Sequence changes in a nanobody against a DUF4406 domain-containing protein from Corynebacterium

The binder covers a mostly greasy patch of the target, built from an exposed strand, the proline-containing loop after it and a few neighboring side chains, with one positively charged arginine at the edge. The target is a DUF4406 domain-containing protein from Corynebacterium, and the sequence used may be a single domain of it. The binder is a nanobody, a single antibody domain that reaches its target mainly through three loops, CDR1, CDR2 and CDR3. All structures and binding outcomes described here were predicted by a computational model; none was measured.

Target sequence: MTQIAMYLAGPMTGIPEYNYPTFHAAANKFRAAGYTVLSPAEDEYESQLTAPLPENAEHKYDHYLRLGIEKLLKADAVHMLQGWQSSAGATLEHDIAQKLRLAITYEEPPAS

Starting binder sequence: EVQLVESGGGLVQAGGSLRLSCVASGITIDDSNLAWYRQPPGNERDWVATISGTIILYADSVKGRFTVSRDNAKNTLYLQMNSLEPEDTATYYCWDNYNDIWGQGTLVTVSS

Predicted starting complex, target first:
């Protein structure tokens, strides 16, 4: 019963469809491998929040960042999707994961 | 002064087994976020497995066939590879996330 929970982190803003297809593909792979996956692209928490999202862009960003951090705190590991280094949100989540000493995996290995 | 040295590669028939070793110096393997990657001929490096603390993660393509372990007394990370397939042919690298250090790699060739 003890499944490893993986949070997916990566760029969303500025990519077609908020990069959801990439997140869904990664989630499917890890679930097939027997991991529990926490993905910001599958946020049923948003669907449970029927109140209007904040009109201000800064408050919308804060809202989604908070949701991501909540998932991260529940995770055992974080998987960094391709392009994460260019995303302020994903970079912040990576820094948090390092400080919490979570297991971190990378879709794209760092260049030597 | 951190160094990682892989060994144990070679030629093996499909269905066979190999154990790769990654001997570390300048770090304590127990406190590190370490990974195995592989680079098939003419392709990019692919993630294979990660070990951090008690968490061990596998790519879906190797889960159930490959097992990561470590021997703290020898400061060595192992990759036990079973049920090898020709698609597993690659140079295998050990990587230390915290120091961004790669080993030199060890070649595994799986013949049919």
């Amino acid at each position: 019963m003890t499944q490893i929970a993986m949070y997916l982190a990566g760029p969303m803003t500025g990519i077609p469809e908020y990069n959801y297809p990439t997140f869904h593909a990664a989630a499917n792979k890890f679930r097939a491998a027997g991991y529990t996956v926490l993905s910001p692209a599958e946020d049923e928490y948003e669907s449970q929040l029927t109140a209007p999202l904040p009109e201000n862009a800064e408050h919308k960003y804060d809202h989604y960042l908070r949701l991501g951090i909540e998932k991260l705190l529940k995770a055992d590991a974080v998987h960094m999707l391709q392009g994460w280094q260019s995303s302020a949100g994903a970079t912040l989540e990576h820094d948090i994961a390092q400080k919490l000493r979570l297991a971190i995996t990378y879709e794209e290995p760092p260049a030597s | 002064e951190v160094q990682l040295v892989e060994s144990g590669g070679g030629l093996v028939q499909a269905g066979g087994s190999l154990r790769l070793s990654c001997v570390a110096s300048g770090i304590t393997i127990d406190d590190s976020n370490l990974a195995w990657y592989r680079q098939p001929p003419g392709n990019e490096r692919d993630w294979v497995a990660t070990i951090s603390g008690t968490i061990i993660l596998y790519a879906d393509s190797v889960k159930g066939r490959f097992t990561v372990s470590r021997d703290n007394a020898k400061n060595t990370l192992y990759l036990q590879m079973n049920s090898l397939e020709p698609e597993d042919t690659a140079t295998y690298y050990c990587w230390d996330n915290y120091n961004d250090i790669w080993g030199q790699g060890t070649l595994v060739t799986v013949s049919s």

Both chains are numbered sequentially, so the binder's numbers do not follow an antibody scheme. In the starting model, CDR2 lay over target Ile4, Met6, Tyr35, Ala77, Ala103 and Thr105, with binder Leu57 at the center of this contact. Binder Asp31 in CDR1 made a backbone hydrogen bond to target Arg101. In CDR3, binder Trp95 and Asn97 met target Tyr106, and Trp95 also rested on Pro110. Framework residues Tyr37 and Trp102 lay against target Pro109. Each mutant below was compared with the template, meaning the best design up to that point.

Mutant 1. Leu57Asn/Tyr98Ala/Asp100Ser changed one CDR2 and two CDR3 residues. Leu57 was buried against target Ile4, Met6, Tyr35, Ala77 and Thr105, whereas Tyr98 and Asp100 only grazed Arg101 and Pro110. The combination was strongly disfavored by the calculation, and the template was kept. No reliable placement was predicted, so no new contacts can be described. A probable factor is that Asn57 is polar and poorly matched to a greasy patch.

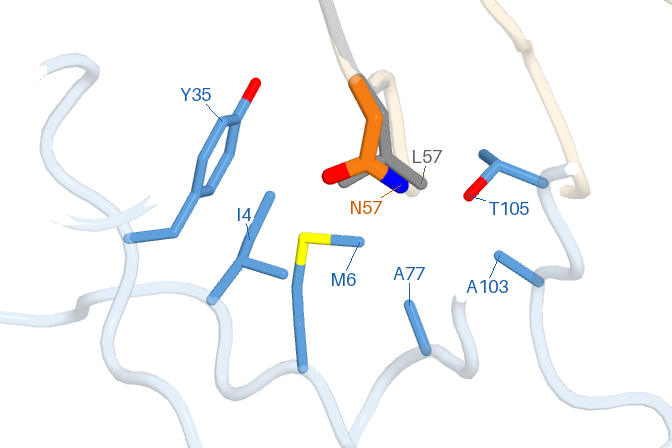
Close-up of Leu57Asn laid onto the template's pose, with the old side chain gray, the new one orange and target residues including Ile4, Met6, Tyr35 and Ala77 blue. Dashes in these pictures mark polar contacts in a single prediction; only those that persist from model to model count as bonds in the text.

Mutant 2. Thr50Tyr/Asn97Tyr placed an aromatic ring in CDR2 and another in CDR3. Thr50 touched target Thr105, and Asn97 both hydrogen-bonded to and lay against Tyr106. The calculation strongly disfavored this pair, leaving the template unchanged. The model gave no dependable pose for either tyrosine. Tyr50 is far larger than Thr50 and may have been too bulky for its position, although the two mutations were not separated.

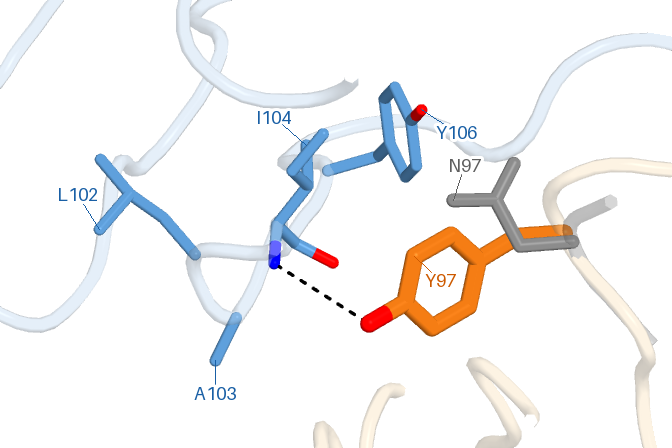
Close-up of Asn97Tyr with target Leu102, Ala103, Ile104 and Tyr106.

Mutant 3. Asn33Gln/Ser52Arg/Asn97Phe altered all three loops. Asn33 lightly touched target Ile104, Ser52 sat on Ala103, and Asn97 bonded to Tyr106. This mutant was neither favored nor disfavored by the calculation, so the template stayed. Gln33 hydrogen-bonded to the backbone of Ile104 and contacted Ala103, while Phe97 lay against Gln98 and Tyr106. Arg52 bonded to the backbone of Arg101 but also brought a second positive charge close to it, which may have offset the added contacts.

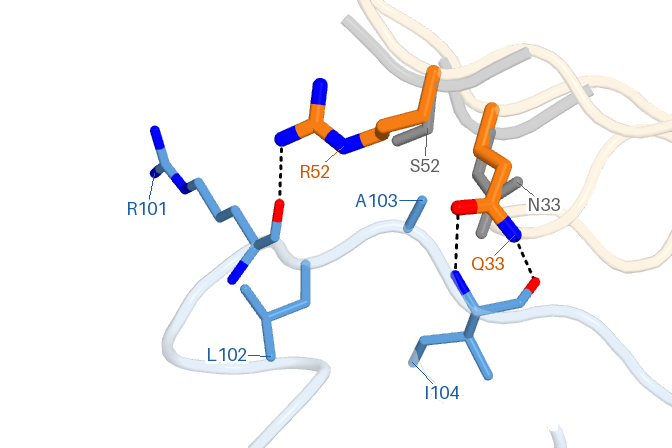
Close-up of Ser52Arg and Asn33Gln with target Arg101, Leu102, Ala103 and Ile104.

Mutant 4. Asp31Tyr/Asp100Gly removed two negative charges, one from CDR1 and one from CDR3. Asp31 held target Arg101 through its backbone, and Asp100 made only slight contact with Pro110. The pair was favored by the calculation and became the new template. Tyr31 kept the backbone bond, and Gly100 lightly touched Ser112. The gains appeared elsewhere: Asn33 now bonded to the backbone of Leu102, Ser52 to that of Arg101, and Asn97 to the Gln98 side of the site. The contacts of the two mutated residues do not themselves explain the result.

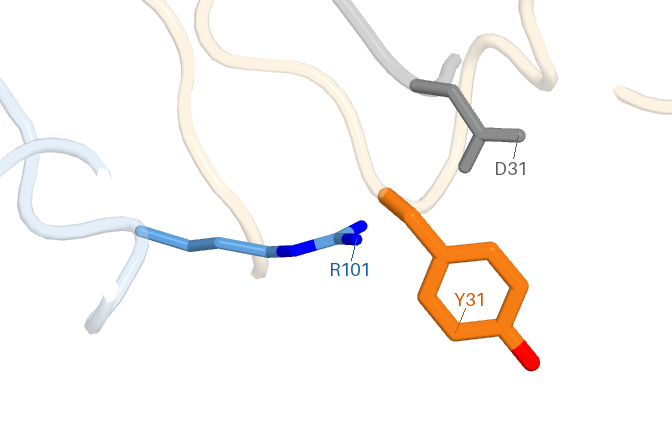
Close-up of Asp31Tyr with target Arg101.

Mutant 5. Ser52Glu/Asn97His/Tyr98Asp was built on that template. Ser52 bonded to the backbone of target Arg101 and touched Ala103, Asn97 bonded to Gln98 and Tyr106, and Tyr98 rested on Gln98. The calculation disfavored the trio, and none of it was carried forward. Glu52 kept only Ala103, His97 kept only Tyr106, and Asp98 found no lasting partner. Asn33 also lost its bond to Leu102. The loss of several polar contacts probably outweighed small framework gains at Phe30 and Ala33.

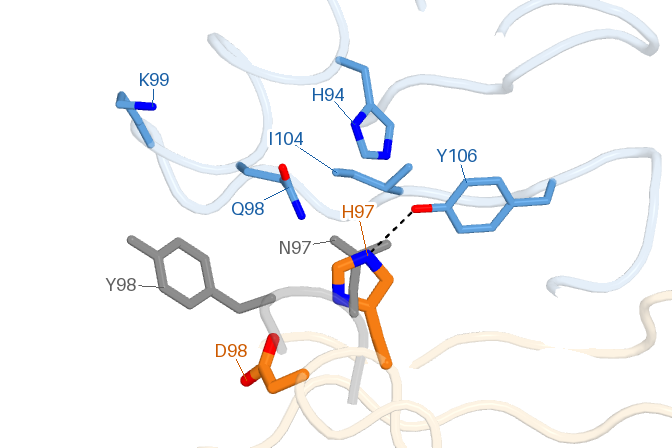
Close-up of Asn97His and Tyr98Asp with target residues including Gln98, Ile104 and Tyr106.

Mutant 6. Ser52Met/Asn97Met/Tyr98Gln replaced the same three residues, whose template contacts were again those with target Arg101 and Ala103, with Gln98 and Tyr106, and with Gln98. It was strongly disfavored by the calculation, and the template was retained. With no trustworthy pose, the new contacts are unknown. Met52 is nonpolar and would not be expected to replace the hydrogen bond made by Ser52, but the three effects cannot be told apart.

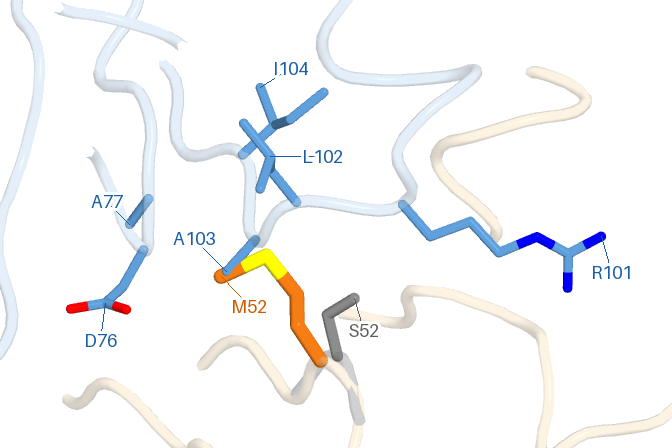
Close-up of Ser52Met laid onto the template's pose, with target residues including Arg101, Leu102 and Ala103.

Mutant 7. Asn33Ile/Trp95Leu/Tyr98Asp touched CDR1 and CDR3. Asn33 bonded to the backbone of target Leu102, Trp95 covered Tyr106 and Pro110, and Tyr98 lay on Gln98. Disfavored by the calculation, the mutant was set aside. Ile33 gained greasy contacts with Gln98, Arg101 and Ile104, but Leu95 reached only Pro110, and Asp98 scarcely met Gln98. Leu is smaller than Trp and not aromatic, which plausibly accounts for the lost contact with Tyr106.

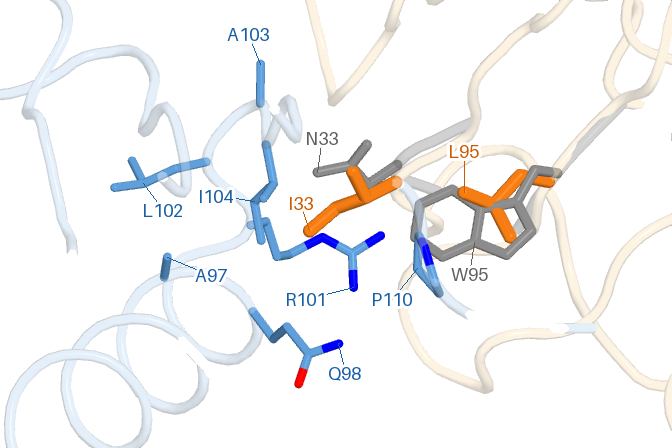
Close-up of Asn33Ile and Trp95Leu with target residues including Arg101, Leu102, Ile104 and Pro110.

Mutant 8. Thr50Arg/Tyr98Phe paired a CDR2 mutation with one in CDR3. Thr50 lightly touched target Ala103, Ile104 and Thr105, and Tyr98 rested on Gln98. The calculation strongly disfavored the change, so the template stood. The model did not settle on a pose. Arg50 is long and charged where a small side chain had sat among uncharged residues, a likely though unisolated problem.

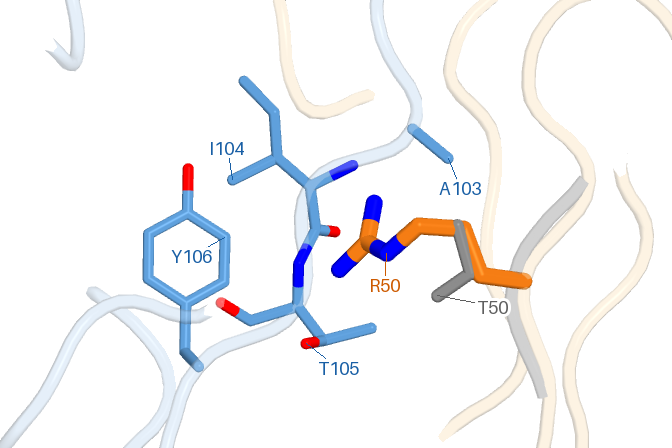
Close-up of Thr50Arg laid onto the template's pose, with target Ala103, Ile104, Thr105 and Tyr106.

Mutant 9. Tyr31Gln/Asn33Leu/Leu57Ala combined two CDR1 mutations with one in CDR2. Tyr31 held target Arg101 through its backbone, Asn33 bonded to the backbone of Leu102, and Leu57 covered Ile4, Tyr35 and Ala103. This trio, too, was strongly disfavored by the calculation and was dropped. No firm pose emerged. Ala57 is much smaller than Leu57 and would probably leave part of the greasy patch uncovered.

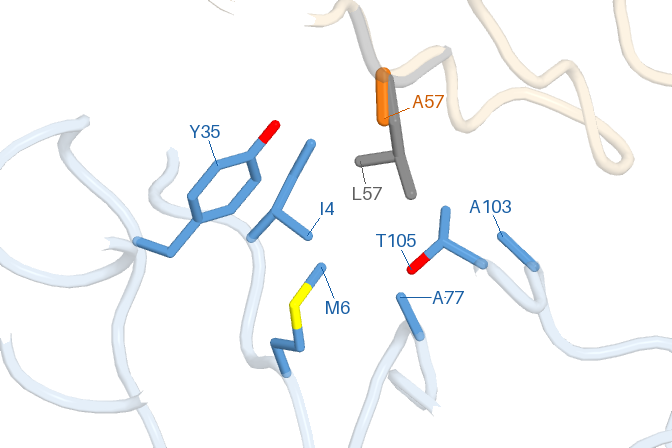
Close-up of Leu57Ala laid onto the template's pose, with target residues including Ile4, Tyr35 and Ala103.

Mutant 10. Asn33Ser/Tyr58Gln/Asn97Leu changed one residue in each loop. Asn33 bonded to the backbone of target Leu102, Tyr58 brushed Tyr35, and Asn97 bonded to Gln98 and Tyr106. The outcome was disfavored by the calculation, and the template did not change. Ser33 only skimmed Leu102, Gln58 did no more than Tyr58 had, and Leu97 lay on Ile104 and Tyr106. Leu97 has no polar group with which to replace the side-chain bonds of Asn97, a likely contributor.

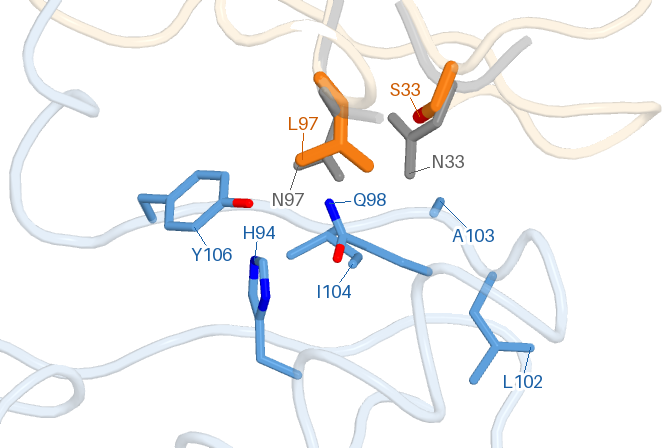
Close-up of Asn97Leu and Asn33Ser with target residues including Gln98, Leu102, Ile104 and Tyr106.

Mutant 11. Asn33Val/Ser52Gln/Ile55Tyr altered CDR1 and CDR2. Asn33 and Ser52 bonded to the backbone of target Leu102 and Arg101, respectively, while Ile55 lay against Ile4, Asp76 and Ala103. The calculation strongly disfavored this mutant, and the template was kept. Its pose was too uncertain to interpret. Tyr55 is bulkier than Ile55 and may not have fitted, but the other two mutations could also have contributed.

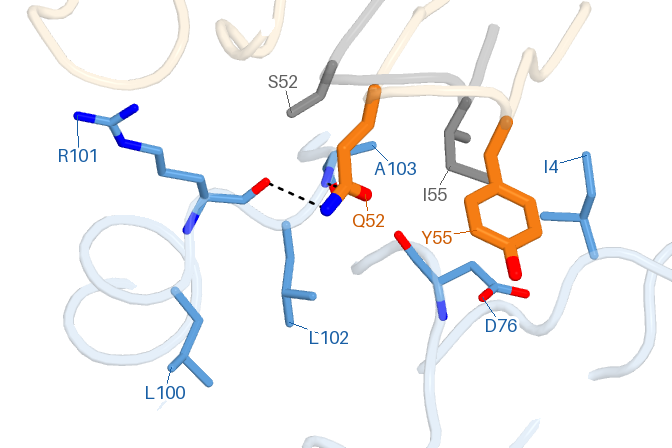
Close-up of Ser52Gln and Ile55Tyr with target residues including Ile4, Asp76, Arg101 and Ala103.

Mutant 12. Asn33Gln/Ser52Glu/Asn97His again changed one residue per loop. The template residues bonded to the backbone of target Leu102, to the backbone of Arg101, and to Gln98 and Tyr106, in that order. Favored by the calculation, all three mutations entered the template. Gln33 bonded to the backbone of both Leu102 and Ile104, Glu52 formed a salt bridge with Arg101, and His97 bonded to Gln98 and Tyr106 while touching Ile104. The opposite charges of Glu52 and Arg101 probably helped. Ser52Glu and Asn97His had been disfavored alongside Tyr98Asp, so their value seems to depend on context.

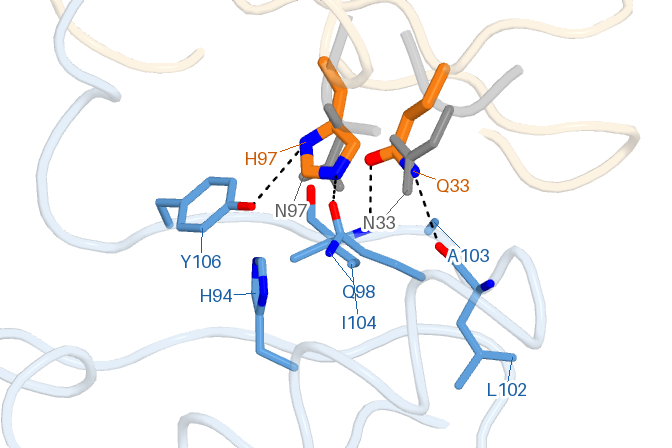
Close-up of Asn97His and Asn33Gln with target residues including Gln98, Leu102, Ile104 and Tyr106.

Mutant 13. Leu57Val/Tyr58Trp/Tyr98Ser affected CDR2 and CDR3. Leu57 covered target Ile4, Met6, Tyr35 and Ala77, Tyr58 made a backbone bond to Tyr35, and Tyr98 now lay on Arg101. The calculation disfavored the set, and the template was unchanged. Val57 touched only Tyr35, Trp58 kept the backbone bond, and Ser98 had no steady contact. Val is smaller than Leu, which fits the shrunken contact at position 57.

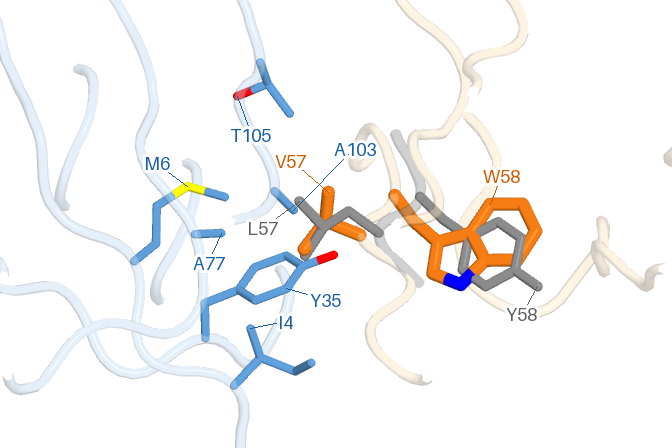
Close-up of Leu57Val and Tyr58Trp with target residues including Ile4, Met6, Tyr35 and Ala77.

Mutant 14. Glu52Leu/His97Ile replaced two polar residues with greasy ones. Glu52 formed a salt bridge with target Arg101, and His97 bonded to Gln98 and Tyr106. The pair was strongly disfavored by the calculation, so neither mutation was adopted. No convincing pose was found. Leu52 cannot pair with the charge on Arg101, which is a reasonable partial explanation.

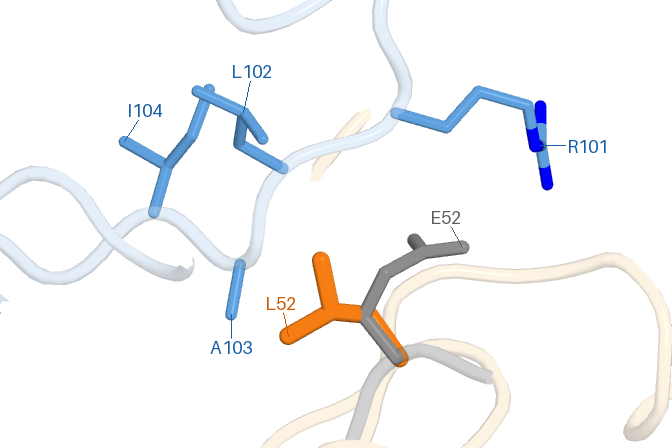
Close-up of Glu52Leu laid onto the template's pose, with target Arg101, Leu102, Ala103 and Ile104.

Mutant 15. Tyr31Thr/Ile55Val/Tyr98Asp changed one residue in each loop. Tyr31 held target Arg101 through its backbone, Ile55 lay on Ile4, Asp76 and Ala103, and Tyr98 rested on Arg101. The calculation favored this mutant, which became the template. Thr31 kept the backbone bond, Val55 kept Ile4 alone, and Asp98 formed a salt bridge with Arg101, although His97 lost its bond to Gln98. The added charge pairing probably mattered most for Asp98, which had lacked it in two earlier, disfavored mutants.

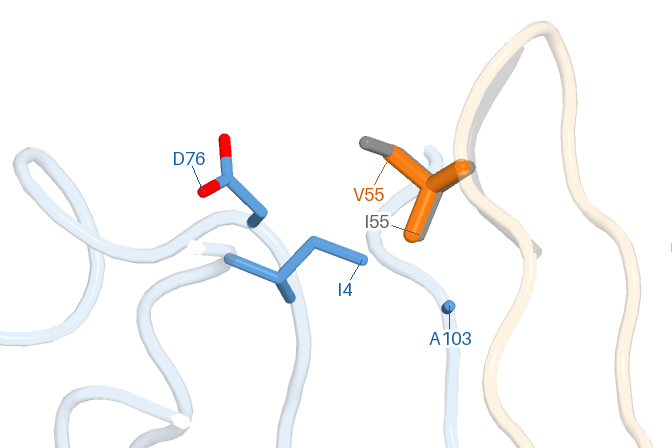
Close-up of Ile55Val with target Ile4, Asp76 and Ala103.

Mutant 16. Ser32Phe/Gln33Ala altered neighboring CDR1 residues. Ser32 barely met target Arg101, while Gln33 bonded to the backbone of Leu102 and Ile104 and touched Ala103. It was strongly disfavored by the calculation, and the template remained. The predicted placement was unreliable. Ala33 has no polar side-chain group to replace the bonds of Gln33, though Phe32 may also have interfered.

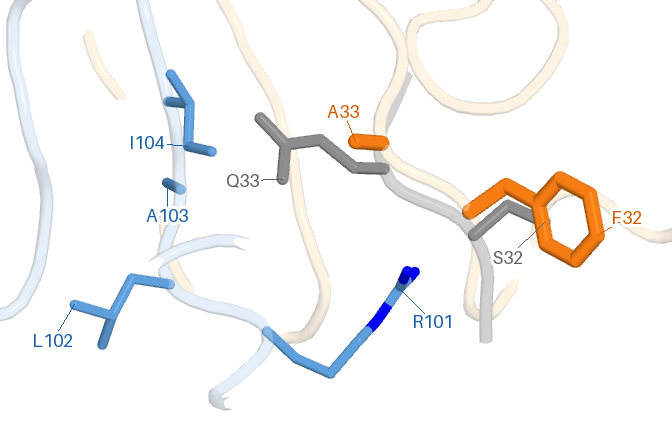
Close-up of Gln33Ala and Ser32Phe with target Arg101, Leu102, Ala103 and Ile104.

Mutant 17. Gln33Trp/Tyr58Arg/Asp98Trp spanned all three loops. Gln33 bonded to the backbone of target Leu102 and Ile104, Tyr58 made a backbone bond to Tyr35, and Asp98 formed a salt bridge with Arg101. The calculation strongly disfavored the trio, and the template was not replaced. Its pose could not be resolved. Trp98 carries no negative charge to pair with Arg101, one likely loss among several possible ones.

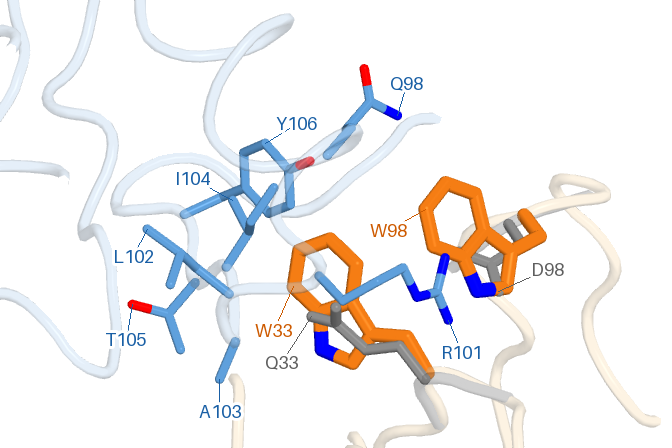
Close-up of Gln33Trp and Asp98Trp laid onto the template's pose, with target residues including Arg101, Leu102 and Ile104.

The overall best design was therefore Mutant 15, which was strongly favored over the starting binder by the calculation. It differs from the start by Asp31Thr/Asn33Gln/Ser52Glu/Ile55Val/Asn97His/Tyr98Asp/Asp100Gly.

Final binder sequence: EVQLVESGGGLVQAGGSLRLSCVASGITIDTSQLAWYRQPPGNERDWVATIEGTVILYADSVKGRFTVSRDNAKNTLYLQMNSLEPEDTATYYCWDHDNGIWGQGTLVTVSS

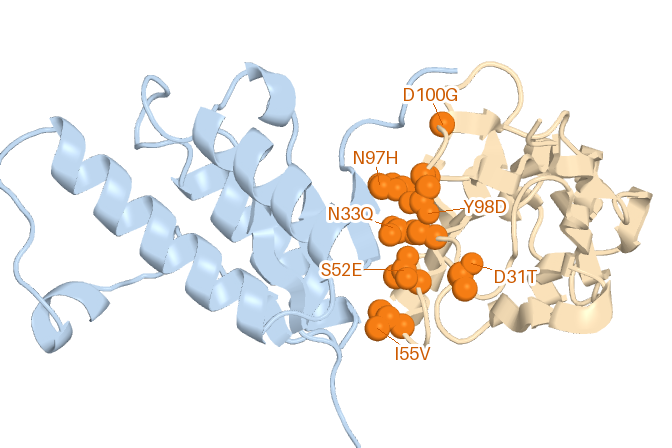
The whole final complex, with the target pale blue, the binder pale orange and the side chains that differ from the start shown as orange spheres.

What this target wants from a binder, as far as the predictions show, is a greasy center with well-placed polar and charged groups around it. At position 57 they favor Leu, which covers target Ile4, Met6, Tyr35 and Ala77; Asn, Ala and Val all occurred in disfavored mutants. Position 55 accepted Ile or the smaller Val, but not Tyr in the one combination tried. Thr50 is best left small, since the mutants carrying Tyr or Arg there were strongly disfavored.

Around target Arg101, the predictions favor negative charge. Glu52 and Asp98 both pair with it in the final model, yet each also appeared in disfavored mutants where that salt bridge was absent, so the charge must actually reach its partner. Arg52 brought like charges together, and Met, Gln and Leu at position 52 fared poorly in combination. At position 31, Asp, Tyr and Thr all kept the backbone bond to Arg101, so the side chain there seems less decisive.

Position 33 suits a polar side chain long enough to bond to the backbone of target Leu102 and Ile104. Gln did this best, while Ser and the nonpolar or bulky replacements came in disfavored sets. Position 97 suits His, which can both bond to and lie against Tyr106, although His97 also had one disfavored outing. Trp95 should be kept over Tyr106 and Pro110, and Tyr37 and Trp102, never mutated here, cover the proline-containing loop. Because every mutant combined mutations, these preferences remain inferences about predicted binding, not isolated effects.